The starting design is a 117-residue nanobody that sets its CDR2 and CDR3 against helices and a loop of a winged helix DNA-binding domain-containing protein from Chloroflexota. All structures and changes in binding are computed, not measured.

Target: MSELNSVIHQPIRLQIMSLVTSLDGEMHIEFTYLQKILQVTAGNLGAHLRKLEDEGFISIQKTFLSRKPHTYIETTPLGHQAFAEHVAALADILQQTPITKLDESN

Starting binder: EVQLVESGGGLVQPGRSLTLSCAASGFNVSIDRMGWYRQAPGKQRELVAAIFRELINYADSVKGRFTISRDNAKNSIYLQMNSLRPEDTALYYCAAKLIYNPTKTYWGQGTQVTVSS

Modelled complex:
Amino acid sequence: MSELNSVIHQPIRLQIMSLVTSLDGEMHIEFTYLQKILQVTAGNLGAHLRKLEDEGFISIQKTFLSRKPHTYIETTPLGHQAFAEHVAALADILQQTPITKLDESN
Amino acid sequence: EVQLVESGGGLVQPGRSLTLSCAASGFNVSIDRMGWYRQAPGKQRELVAAIFRELINYADSVKGRFTISRDNAKNSIYLQMNSLRPEDTALYYCAAKLIYNPTKTYWGQGTQVTVSS
Repeated sequence: MSELNSVIHQPIRLQIMSLVTSLDGEMHIEFTYLQKILQVTAGNLGAHLRKLEDEGFISIQKTFLSRKPHTYIETTPLGHQAFAEHVAALADILQQTPITKLDESN
Repeated sequence: EVQLVESGGGLVQPGRSLTLSCAASGFNVSIDRMGWYRQAPGKQRELVAAIFRELINYADSVKGRFTISRDNAKNSIYLQMNSLRPEDTALYYCAAKLIYNPTKTYWGQGTQVTVSS
């Protein structure tokens, strides 16, 4: 049961999921901020966000603040669960490394 | 292990100021999401302020009066509370959500802030 999620296991999408799951319910992250943090083009970021949205892992919400539109990205319950399972799968892979065997040989 | 230790609570008069501190260990405050929450008697716990990297958010009820900050060298966050009001009376908690374990929130023990005339 320790399989990596192929949609999440991509450098940019992994970072997106890590960021948005950390903020779930308490802070919202805007598209422009994600672009700045990840240092990718708007087109590249948009494509990654669409891939995650198509899988149901994020939702994109629009709101208005001081009459200005703001686009926020949030994780969904499905996305939150999928990321947690992915992190667990990564942890399992790391526990299979020979590091503990090296400690025993010392 | 992850530990959060709050301090700085107390009894103060309205209009006065307090600074809460939260010392963290077992993770890096510069990377992970940190926040201050409060729970008044008979009410649900509510977010007061959150910090994640460069992002900061405040509850509307405290904007302009409270300031969250982070000291990476001391691995700590702070809440500067100015112009305190009786309705700010609550048990204040430090909380962390680590990017490597996104389903878990770590909580401190809480520090009491009481604002009374």

Numbering is sequential along each chain, not by an antibody scheme. Binder Phe52 lies on target Leu19, Ser22, Leu23 and Met27, while binder Arg33, Tyr37 and Asn57 hold target Glu26. In CDR3, Pro102 and Thr103 meet the target helix bearing His80.

In round 1, with R53Y+L55V, the binder may well bind the target more avidly. Arg53 only grazes target Leu19, Tyr33 and Ile37, whereas Tyr53 packs against all three, plausibly because a ring suits this nonpolar patch. Val55 trades target Ile29 for Met27, and CDR3 gains contacts. Both mutations are carried forward.

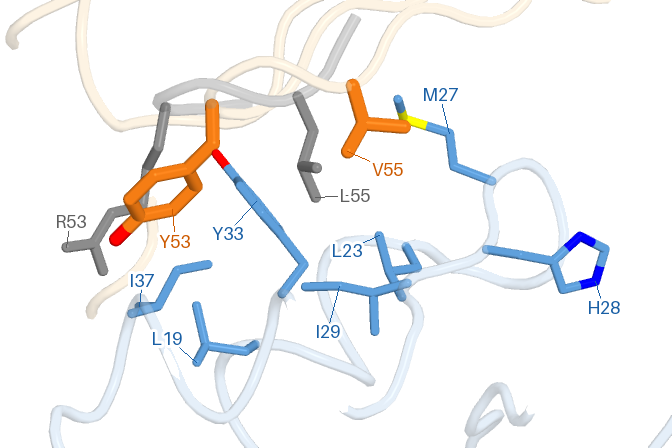
R53Y+L55V near target Leu19, Met27, Tyr33 and Ile37, with old side chains gray, new ones orange and target residues blue. In every panel, a dashed line is a polar contact in that particular model; only those that persist from model to model count as bonds in the text.

In round 2, the binder bearing I51M+T103L is predicted to engage the target less tightly than the best design so far. Position 51 still barely reaches target Met27, and Leu103 keeps threonine's contacts with target His80 and Ala84. Binder Arg33 and Pro102 lose packing on target Ser22 and Ser18, respectively, suggesting a small shift. Neither mutation is kept.

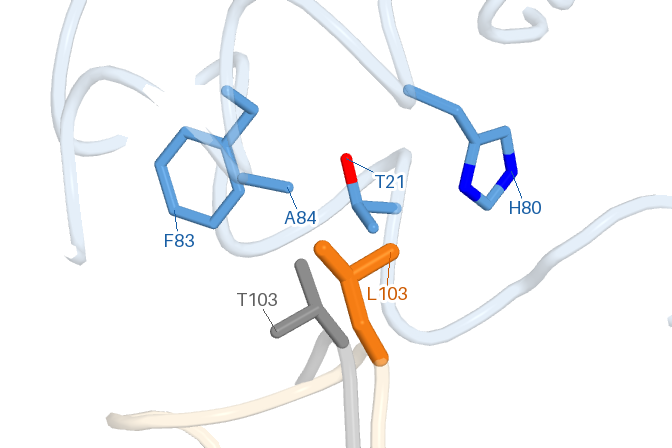
T103L beside target His80 and Ala84.

Round 3 swaps in F52L+K97H, and the modelled binder ends up far weaker. No reliable pose emerges. Losing the Phe52 ring on the target's hydrophobic patch, or the Lys97 salt bridge to target Asp24, could each be responsible. The pair is dropped.

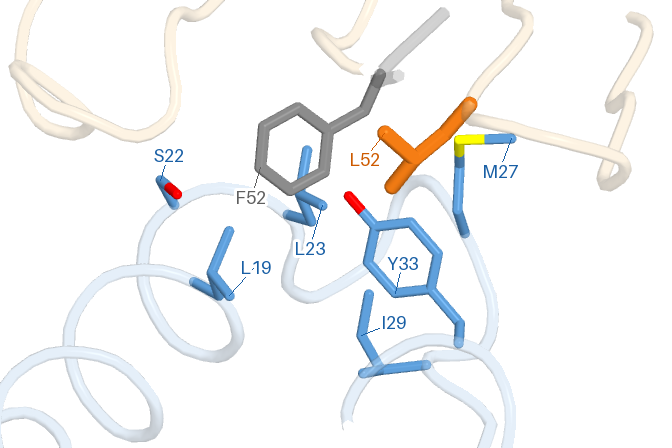
F52L among target Leu19, Ser22, Leu23 and Met27.

For the binder carrying F52M+N57D in round 4, computed association is strongly disfavored, and the pair is discarded. Its placement is uncertain. Flexible methionine may replace the ring poorly, and aspartate would put a negative charge where Asn57 hydrogen-bonds to the backbone of the target's acidic Glu26.

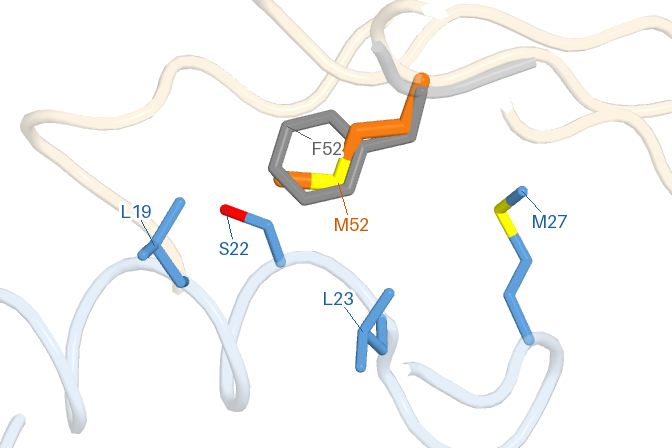
F52M laid onto the earlier design's pose, with target Leu19, Leu23 and Met27.

After T103G in round 5, the binder is expected to show a large loss in affinity. Glycine removes the side chain that rests on target His80 and Ala84 and may also loosen CDR3, though no dependable pose distinguishes these effects. Thr103 stays.

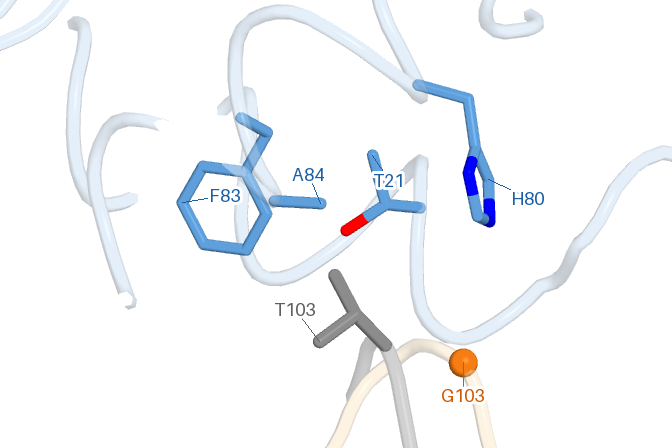
T103G near target His80 and Ala84.

In round 6, K104Y likely leaves predicted complex formation about the same. Neither lysine nor tyrosine touches the target steadily, which fits the result. The mutation is not adopted here.

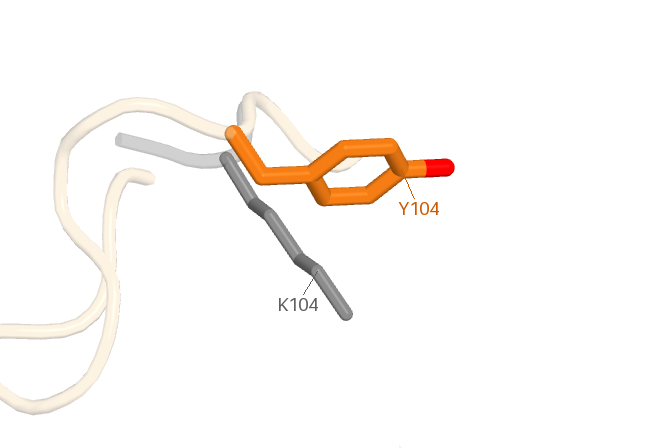
K104Y, with no target residue close enough to draw.

With A50M+N57H in round 7, the binder is predicted to bind far less avidly. It cannot be placed with confidence. Ala50 sits against target Met27 and Asn57 against target Glu26, so larger side chains may crowd this loop. Both are rejected.

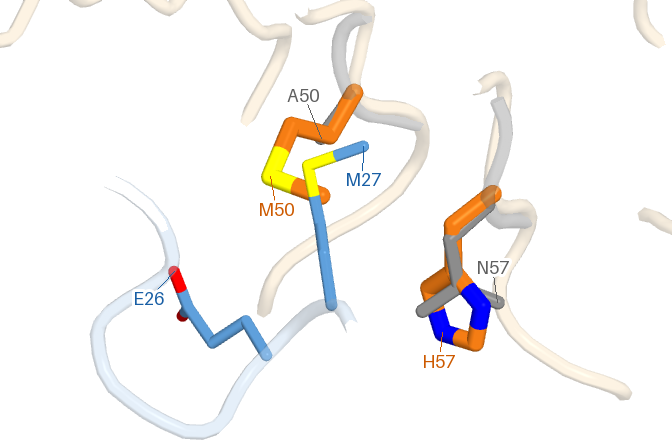
A50M+N57H laid onto the earlier design's pose, beside target Glu26 and Met27.

The round 8 binder, bearing R33G+A50V, is computed to engage the target far less tightly and is set aside. Glycine cannot form Arg33's salt bridge to target Glu26, and branched valine may fit poorly against target Met27. Without a trustworthy pose, both explanations are tentative.

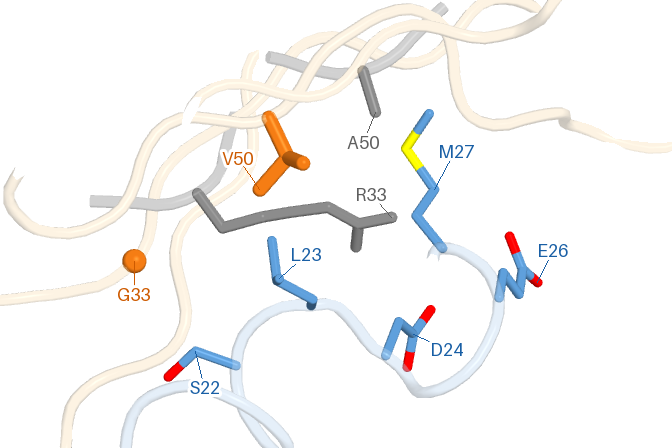
R33G+A50V near target Ser22, Glu26 and Met27.

Round 9 swaps in V55L+K104Y, giving a stronger predicted binder. The restored Leu55 reaches target Ile29 instead of Met27 and still touches target Tyr33, while Tyr104 makes no steady contact. Because K104Y alone changes little, the longer leucine is the likelier cause, which also points to Tyr53 as the useful change in round 1. Both mutations are kept.

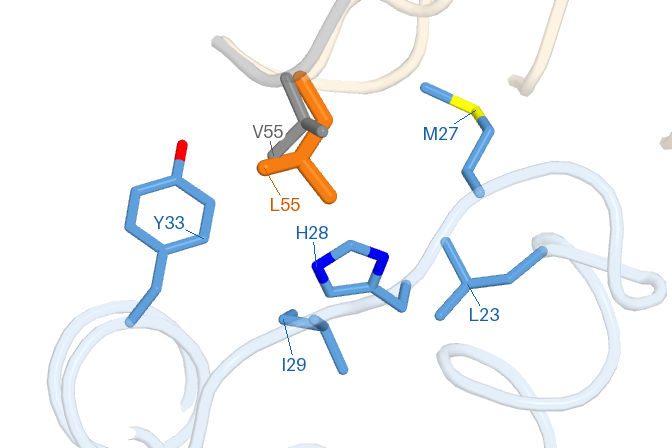
V55L among target Met27, Ile29 and Tyr33.

For the binder carrying L98K in round 10, modelled association is favored over the best design so far. Neither side chain contacts the target consistently, so the contacts do not explain the gain. Lys98 is carried forward.

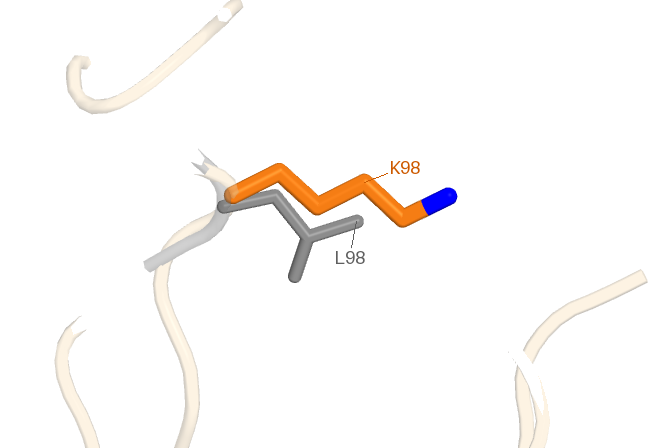
L98K, with no target residue near enough to show.

After A50M+N101Y in round 11, the binder shows a large predicted loss in affinity. Met50 touches target Glu26 as well as Met27, but binder Phe52 loses target Met27, as though displaced by the added bulk. Binder Arg33 and Lys97 also lose packing, and Tyr101 gives up asparagine's contact with target Val87. The effects cannot be separated, and neither mutation stays.

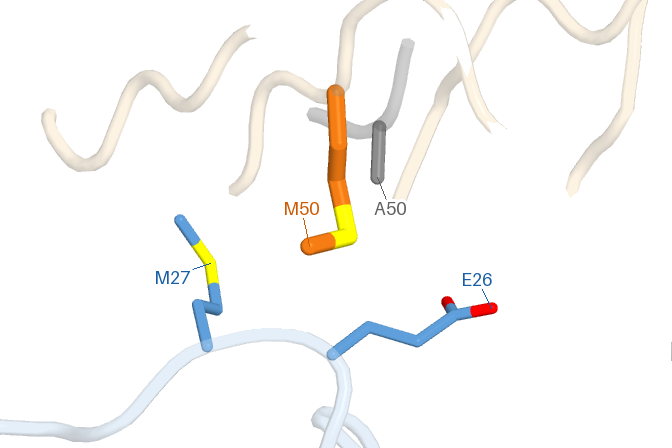
A50M beside target Glu26 and Met27.

In round 12, P102Q is predicted to disfavor complex formation strongly. Proline nestles among target Ser18, Thr21, Ser22 and Phe83, and its ring probably both fills this space and stiffens CDR3. The glutamine variant finds no convincing pose and is dropped.

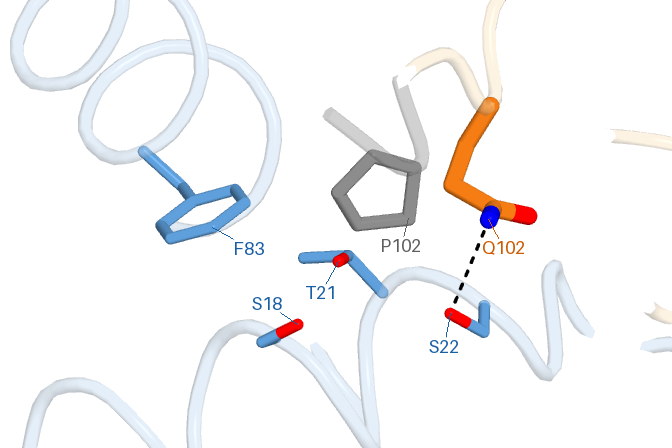
P102Q among target Ser18, Thr21, Ser22 and Phe83.

With Y53R+E54D in round 13, the binder is expected to bind far less avidly. Arg53 retains target Leu19 but loses Tyr33 and Ile37. Asp54 still hydrogen-bonds to target Tyr33 but lacks glutamate's salt bridge to target Lys36, perhaps because it is shorter. The pair is discarded.

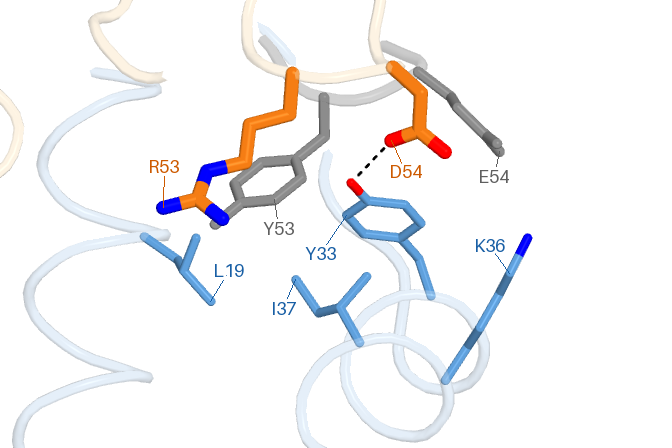
Y53R+E54D near target Leu19, Tyr33, Lys36 and Ile37.

In round 14, the binder bearing Y53M+N57V is computed to engage the target less tightly. Met53 keeps only target Leu19, suggesting that a nonpolar chain cannot match the ring's coverage. Val57 touches target Met27 but forfeits the hydrogen bond to the target's Glu26 backbone. Neither is retained.

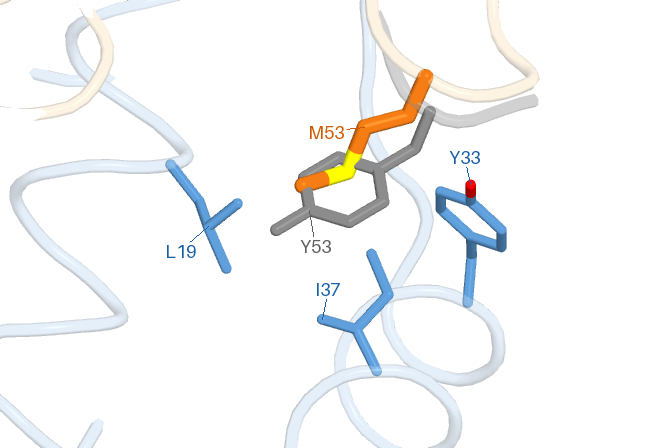
Y53M beside target Leu19, Tyr33 and Ile37.

Round 15 swaps in Y53R+T103L, and the predicted binder ends up much weaker. Leu103 spreads onto target Thr21, Phe83 and Val87, yet Arg53 merely brushes target Tyr33 and Ile37, and binder Arg33 and Asn101 lose packing. The broader leucine contact apparently does not compensate, and both mutations are dropped.

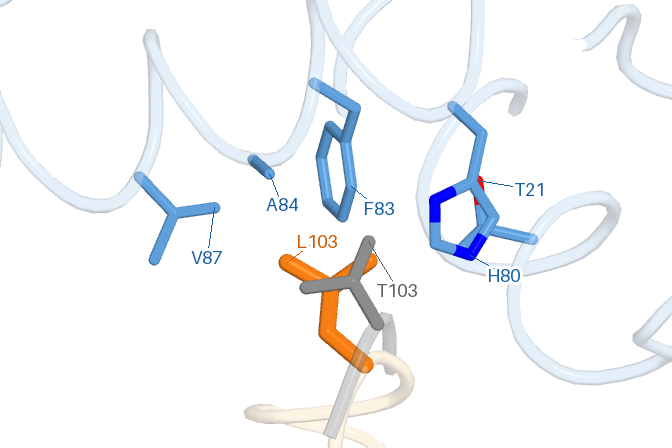
T103L among target Thr21, His80, Phe83, Ala84 and Val87.

For the binder carrying R33S in round 16, computed association is strongly disfavored. Ser33 hydrogen-bonds to target Glu26 and the target's Ser22 backbone, but the salt bridge is gone, and packing shifts around binder Tyr37, Ala50 and Tyr53. A short neutral donor seems a poor substitute for a long, charged side chain. Arg33 stays.

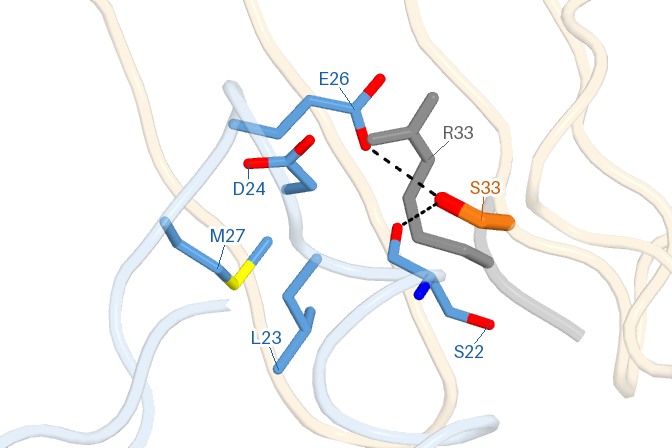
R33S near target Ser22 and Glu26.

After E54L+I99L in round 17, the binder shows a large modelled loss in affinity. Leu99 preserves the backbone hydrogen bond to target Ser18, whereas Leu54 loses glutamate's hold on target Tyr33 and Lys36. Binder Tyr37, Lys97 and Asn101 also shed contacts. Position 54 is the likelier cause, though it is not changed alone, and the pair is rejected.

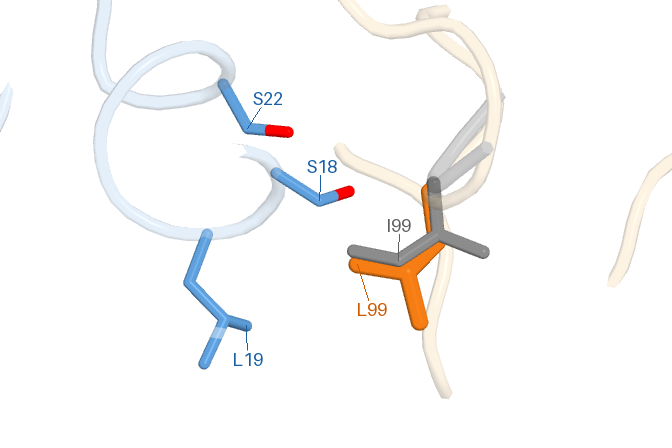
I99L beside target Ser18, Leu19 and Ser22.

The best design overall comes from round 10 and differs from the start by R53Y+L98K+K104Y. Its predicted binding is far better than the starting design's, with moderate confidence in the interface.

Final binder: EVQLVESGGGLVQPGRSLTLSCAASGFNVSIDRMGWYRQAPGKQRELVAAIFYELINYADSVKGRFTISRDNAKNSIYLQMNSLRPEDTALYYCAAKKIYNPTYTYWGQGTQVTVSS

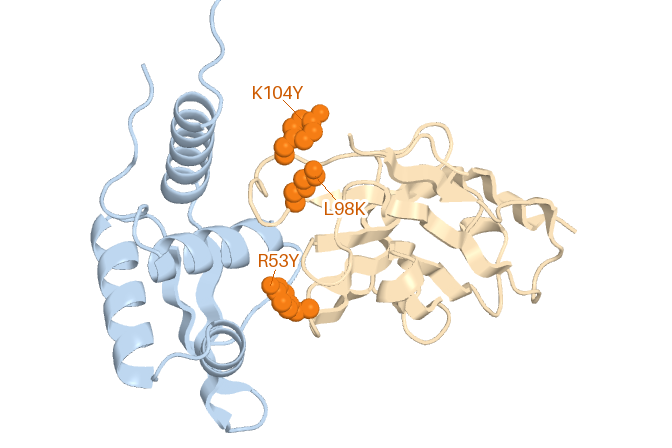
The final complex, with the target pale blue, the binder pale orange and the side chains of R53Y+L98K+K104Y as orange spheres.

Against this target, the predictions favor a hydrophobic CDR2 core: aromatic rings at binder positions 52 and 53 over target Leu19, Leu23, Met27, Tyr33 and Ile37, leucine at 55 reaching target Ile29, and small alanine at 50. Around it they favor matched charges, pairing binder Arg33, Glu54 and Lys97 with target Glu26, Lys36 and Asp24, respectively, along with a hydrogen bond from binder Asn57. In CDR3 they favor Pro102 and Thr103 against the target helices, and Lys98 for reasons the contacts leave open. Single mutations argue most clearly against R33S, P102Q and T103G. Paired mutations suggest, less directly, avoiding bulk at binder position 50, nonaromatic residues at 52 and 53, and replacements that break the polar contacts at 54, 57 and 97.